# Fitting a helical minibinder to a Ceratobasidium effector

The chemical problem here is to cover exposed aromatic side chains, most of them on β-strands, while satisfying the amides and charged groups around them. Burying a ring is usually favorable, but a polar group that loses its water needs a new partner. The target is a putative effector protein from Ceratobasidium theobromae, and the binder is a 63-residue miniprotein that meets it with two helices.

Target sequence: MQLINFLAFVGTSFLALGGVQAAENFRATCKDIKLKSNTVLQASCQKADGKYSSSSLDLNKCIVNNNWKLQCQANGNFGNSCRNCSYQDFGALYCYCDPGSNFASINLDTCIGNNNGQLFCFL

Starting binder: QNQQQEQQMQELNAQMEAVLKRMEEVKANADGSLTEQQKQELQQKLEKQFEELKAQYEKVKAQ

Predicted starting complex, target first:
């Protein structure tokens, strides 16, 4: 009855790409994740040698606001139209976005990776 | 802080994540069954549910 839906979730691209270095699932190799200045993601991310380094990434480089739908897009500049942004521990960024200060969210695991201790836009 | 607090926060996080997923499904309206008014009404209801869960999460976190 739900087997097709279960298989689709298990077969998500990021699980199939689990063999790619820590590039896709930054939460698996980063800790102390927080949002600063509305748009800046900060975290302590693991390097190839196992040590952690501090990294910051301006999410304007990674995310666009398309009519209250946050999506991964290079230099999408979502911060121009989104405010009161927050990060939740399950990987979500959520904001109130123009027009009308409406709620919008995105799972950052789809857009953000860790390359040798440095957060980057995985587009 | 304590194990009960962490358990409650994890449960609330799971509920919040489920609500966000439902919001994306409403916005996508993949089968086209929802009117724009119905999408707005469902979105507002889901946003209220999210804000209530967030408030509970913050209360538990502050204990």
């Amino acid at each position: 009855m739900q087997l097709i839906n279960f298989l689709a979730f298990v077969g998500t691209s990021f699980l199939a790409l689990g063999g790619v270095q820590a590039a896709e699932n930054f939460r698996a190799t980063c800790k102390d994740i927080k949002l600063k200045s509305n748009t800046v993601l900060q975290a302590s991310c693991q390097k190839a040698d196992g040590k952690y380094s501090s990294s910051s990434l301006d999410l304007n480089k990674c995310i666009v606001n398309n009519n209250w739908k946050l999506q991964c897009q290079a230099n999408g500049n979502f911060g121009n139209s989104c405010r009161n942004c927050s990060y939740q521990d399950f990987g979500a960024l959520y904001c109130y976005c123009d027009p009308g200060s409406n709620f919008a969210s995105i799972n950052l695991d789809t857009c953000i990776g860790n390359n040798n201790g440095q957060l980057f836009c995985f587009l | 802080q304590n194990q009960q607090q962490e358990q409650q926060m994890q449960e609330l996080n799971a509920q919040m994540e489920a609500v966000l997923k439902r919001m994306e499904e409403v916005k996508a309206n993949a089968d086209g069954s929802l009117t724009e008014q119905q999408k707005q009404e469902l979105q507002q209801k889901l946003e209220k549910q999210f804000e209530e869960l967030k408030a509970q999460y913050e209360k538990v976190k502050a204990q």

All structures and binding effects here are computed, not measured. Substitutions are always in the binder, and each design is built on and compared with the current lead, the best sequence so far.

## 1. N13→T, E24→D and E47→V

On helix 1, binder N13 hydrogen-bonds to target Q88 and rests against F90, while binder E24 grazes target S105. On helix 2, E47 lies against target F103. Computed binding goes up, and this design becomes the current lead.

T13 keeps the F90 contact without the hydrogen bond, D24 has no lasting partner, and V47 sits on F103. Elsewhere, binder K61 gains a salt bridge to target D89, and binder L20 leaves S105. Valine probably suits a phenyl ring better than glutamate does, though the three effects cannot be separated.

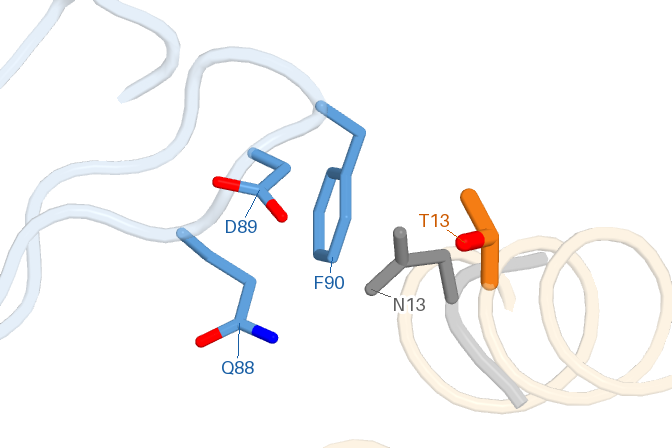
N13→T beside target Q88, D89 and F90, with the old side chain gray, the new one orange and target residues blue. Here and below, any dashes link polar atoms that lie close in one sampled model; the description keeps to bonds found in a majority of the models.

## 2. F50→D

Binder F50, on helix 2, lies against target Y94 and F103. With aspartate there, computed binding drops steeply, and the lead stands.

The variant has no reliably predicted position on the target. The likely cause is the loss of a large nonpolar ring fitted between aromatics, compounded by the cost of burying a charge.

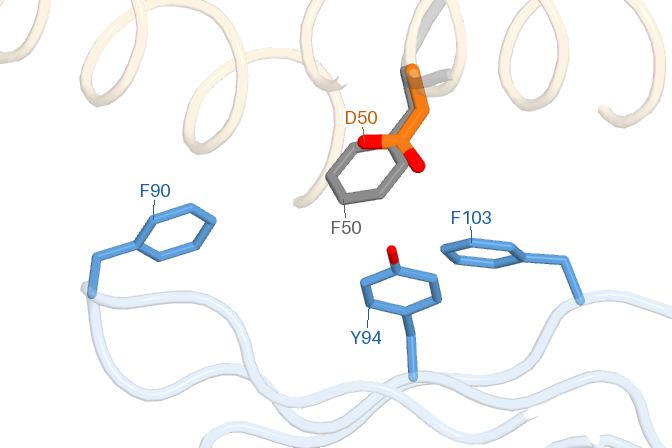
F50→D laid onto the lead's pose, with target F90, Y94 and F103.

## 3. E17→D and F50→E

Binder E17, on helix 1, contacts target F90, and binder F50 covers target Y94 and F103. This design is predicted to bind far more weakly and is dropped.

No dependable binding geometry emerges. Glutamate reaches farther than aspartate but presumably replaces the ring no better, and shortening residue 17 may also contribute.

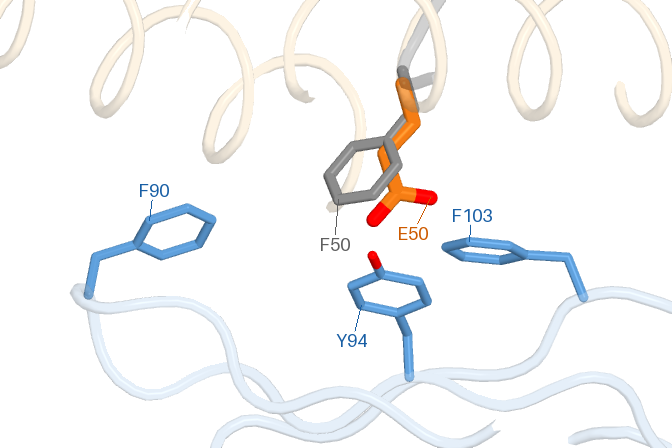
F50→E superimposed on the lead's pose, near target F90, Y94 and F103.

## 4. L20→I, F50→Y and Y57→S

Binder L20 spans target F90 and F103, binder F50 meets target Y94 and F103, and binder Y57 touches and hydrogen-bonds to target D89. Computed binding falls a long way, leaving the lead in place.

The modelled complex is too uncertain to give contacts. Tyrosine's hydroxyl may fit poorly, but isoleucine's different branching or serine's short reach could equally be responsible.

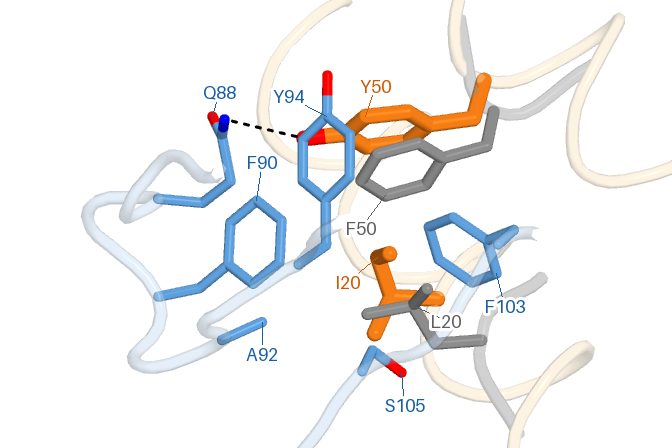
L20→I and F50→Y among target Q88, F90, A92, Y94, F103 and S105.

## 5. F50→N and K61→N

Both positions are on helix 2, where F50 contacts target Y94 and F103, and K61 pairs with target D89. Much weaker binding is predicted, so neither substitution is kept.

The binder cannot be placed with confidence. Asparagine is neutral, which hints that avoiding charge at position 50 is not enough, although removing the lysine confounds the comparison.

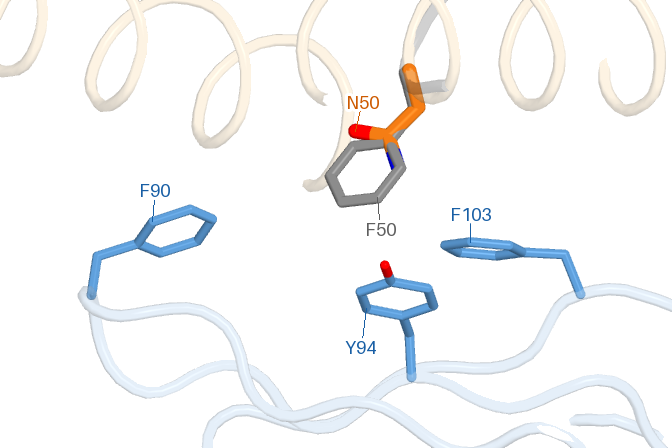
F50→N overlaid on the lead's pose, with target F90, Y94 and F103.

## 6. K27→I, F50→M and K61→A

Binder K27, on helix 1, hydrogen-bonds to the target backbone at W68 and F103. F50 rests on target Y94 and F103, and K61 pairs with target D89. Computed binding goes down sharply, and the lead is unchanged.

There is no trustworthy pose to inspect. Methionine is hydrophobic but may be a poor stand-in for a flat ring, and the other substitutions remove polar groups that were engaging the target.

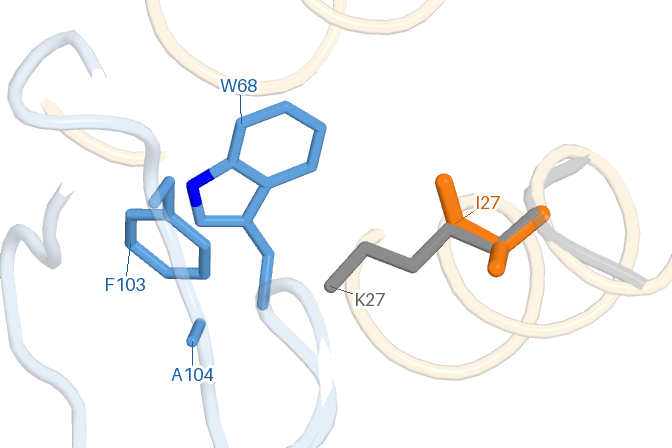
K27→I placed on the lead's pose, beside target W68, F103 and A104.

## 7. E17→P

Binder E17 leans on target F90 from within helix 1. The proline design is predicted to bind more weakly and is set aside.

P17 still touches F90, but that ring loses binder T13 and picks up binder F50. Proline lacks the backbone NH needed for helical hydrogen bonding, so a local distortion plausibly shifts the packing.

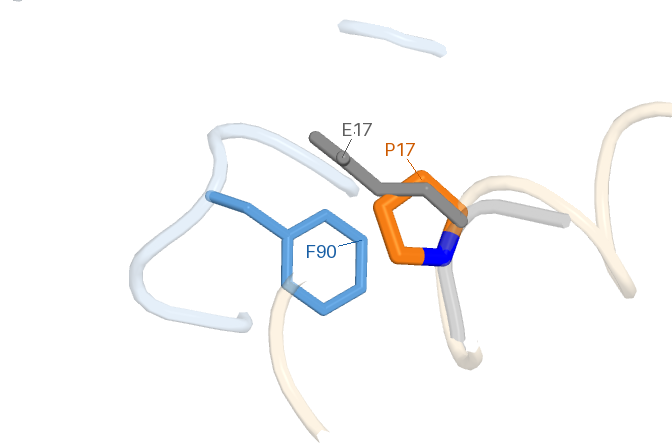
E17→P next to target F90.

## 8. M23→I and A28→E

On helix 1, M23 touches target F103, while A28 has no consistent partner. Computed binding rises, and both substitutions enter the current lead.

I23 retains F103, and E28 forms a salt bridge with target K69. The new charge pair is an appealing explanation, though isoleucine may also help by covering the ring with a less flexible side chain.

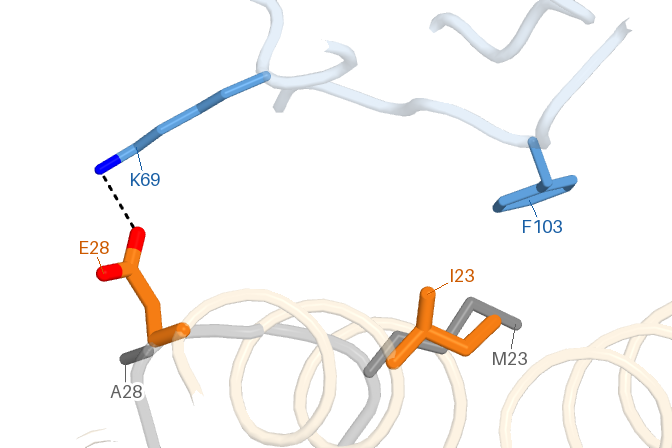
M23→I and A28→E with target K69 and F103.

## 9. T13→N

Binder T13 rests against target F90, and this substitution restores the starting residue. The design is predicted to bind more tightly and takes over as the current lead.

N13 recovers its hydrogen bond to target Q88 while keeping F90, and binder L20 regains target S105. Target D89 loses its salt bridge with binder K61 and its packing against binder Y57. The longer amide seems to reach Q88 where threonine cannot, suggesting that design 1 gained despite its threonine.

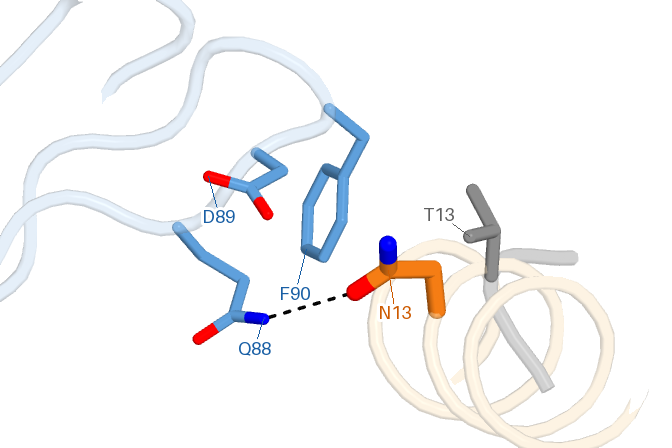
T13→N near target Q88, D89 and F90.

## 10. K27→Y and F50→R

Binder K27 donates hydrogen bonds to the backbone of target W68 and F103, while binder F50 covers target Y94 and F103. A large loss of computed binding follows, and the lead holds.

No convincing complex is predicted. Arginine has a flat end group, but it is charged and probably cannot reproduce phenylalanine's fit. The bulky tyrosine may add its own cost.

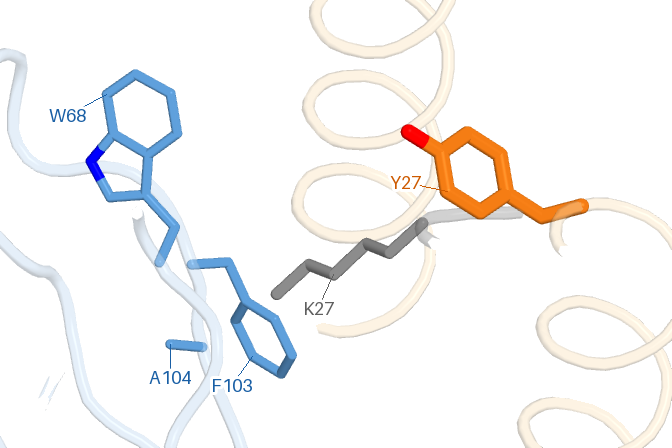
K27→Y laid onto the lead's pose, with target W68, F103 and A104.

## 11. D24→I and F50→K

Binder D24 only brushes target S105, whereas binder F50 sits against target Y94 and F103. Predicted binding is far weaker, and the pair is discarded.

The binder's placement is again uncertain. Since D24 contributes so little contact, losing the phenyl ring is the likelier cause.

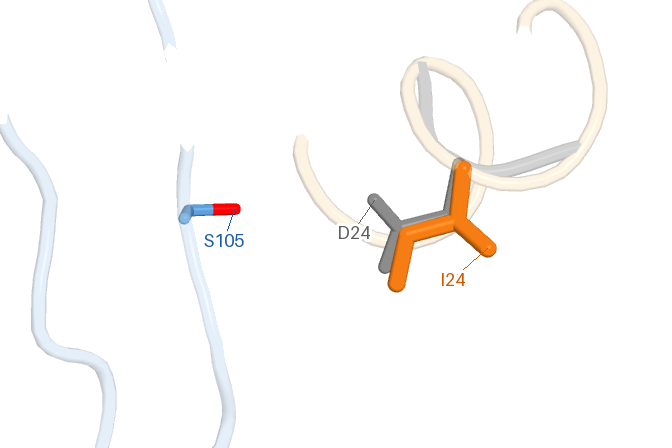
D24→I superimposed on the lead's pose, beside target S105.

## 12. K27→Q and Q43→K

Binder K27 engages the target backbone at W68 and F103, while Q43, on helix 2, makes no sustained contact. Computed binding goes up, making this the current lead.

Q27 merely skims target N67 and W68. K43, however, hydrogen-bonds to target N102 and the F103 backbone and lies along F103, and binder Q40 gains a hydrogen bond to N102. Lysine offers both a nonpolar stem and a donor tip, so the gains on helix 2 plausibly outweigh what position 27 gives up.

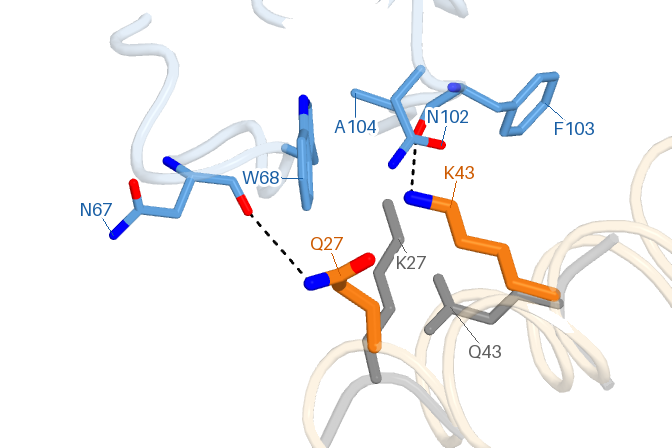
K27→Q and Q43→K with target N67, W68, N102, F103 and A104.

## 13. K54→H

In the current lead, K54 on helix 2 hydrogen-bonds to target Q88. Histidine brings computed binding down, so lysine stays.

H54 also hydrogen-bonds to Q88, and the contacts do not explain the loss.

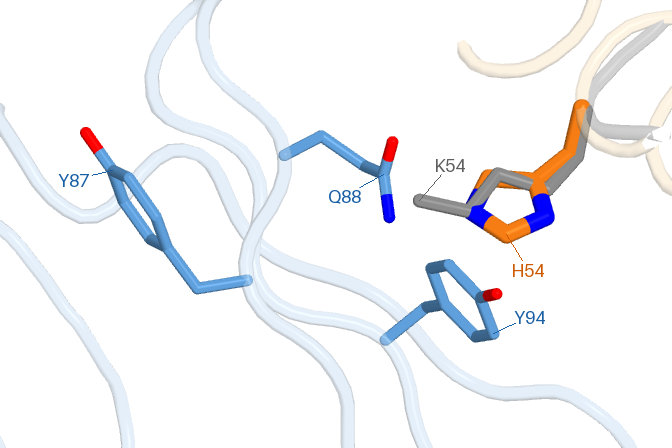
K54→H near target Y87, Q88 and Y94.

## 14. K43→Q and K54→Y

Binder K43 engages target N102 and F103, and binder K54 hydrogen-bonds to target Q88. The design is predicted to bind much more weakly and is not carried forward.

Q43 has no stable partner, and Y54 lies against target Q88 and Y94 without the hydrogen bond. Binder N13 and Q40 also lose their bonds to Q88 and N102, respectively. Added aromatic contact apparently cannot repay polar losses at both ends of the site.

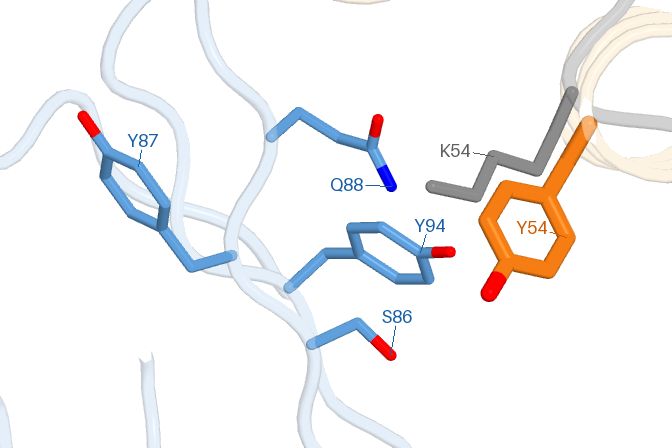
K54→Y beside target S86, Y87, Q88 and Y94.

## 15. Q27→K and E28→A

Binder Q27 lightly touches target N67 and W68, and binder E28 pairs with target K69. Returning both to their starting residues lowers computed binding, so the lead remains.

K27 hydrogen-bonds to the W68 backbone, but A28 loses the salt bridge. The hydrogen bonds from binder Q40 and K43 to the target also vanish. Besides the missing charge pair, competition between the lysines at 27 and 43 near target F103 may be involved.

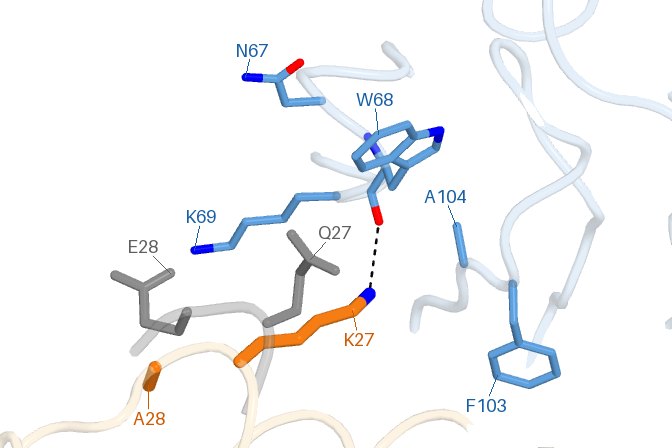
Q27→K and E28→A with target N67, W68, K69, F103 and A104.

## 16. E17→Y and V47→D

Binder E17 contacts target F90, and binder V47 contacts target F103. Computed binding drops heavily, and neither substitution is retained.

The prediction settles on no reliable arrangement. Aspartate would press a charge against F103 with even less nonpolar stem than the original glutamate, though tyrosine could also crowd F90.

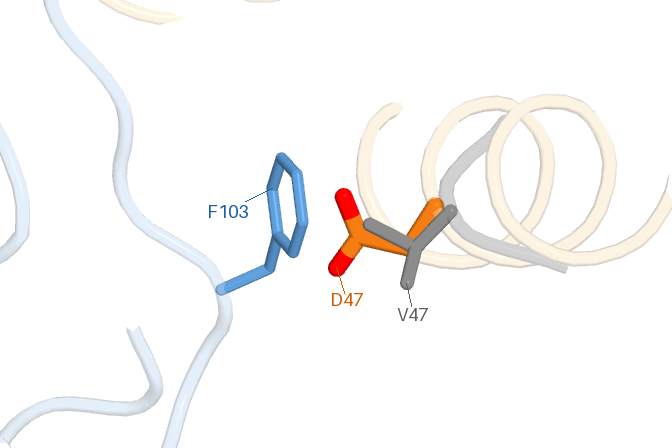
V47→D next to target F103.

## What the predictions favor

The best design overall is design 12, which is predicted to bind far more tightly than the start and has a confidently modelled interface. It carries M23→I, E24→D, K27→Q, A28→E, Q43→K and E47→V.

Final binder: QNQQQEQQMQELNAQMEAVLKRIDEVQENADGSLTEQQKQELKQKLVKQFEELKAQYEKVKAQ

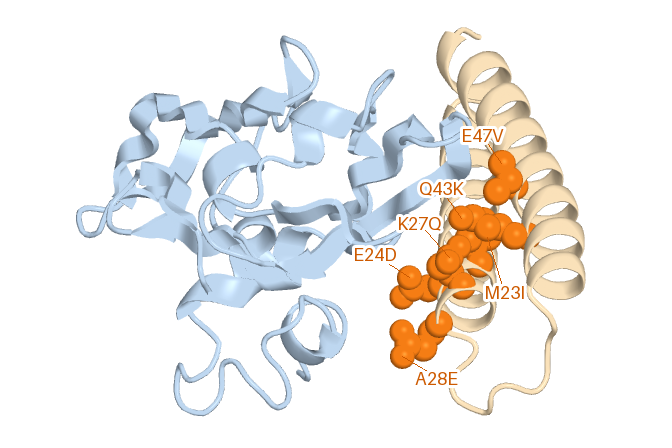
The final complex, with the target pale blue, the binder pale orange and side chains that differ from the start as orange spheres.

The predictions favor nonpolar cover for target F90, Y94 and F103, supplied by binder M16, L20, I23, V47 and F50, with E17 also resting on F90. Phenylalanine is the safest choice at 50. Every design replacing it loses much of its computed binding, although only aspartate is tested alone.

Around that center, they favor polar side chains that can reach a partner. Binder N13 and K54 bond to target Q88, binder Q40 and K43 bond to target N102, and binder E28 pairs with target K69. Single substitutions support N13 and K54, while the evidence for E28 and K43 comes from combined changes. Binder E51 and Y57 hydrogen-bond to target Y96 and D89, respectively, but neither is tested individually.

The predictions argue against proline at 17, against histidine or tyrosine at 54 and, less directly, against an acid at 47. They also favor judging the interface as a whole, since a hydrogen bond gained at one position can come with losses on the other helix.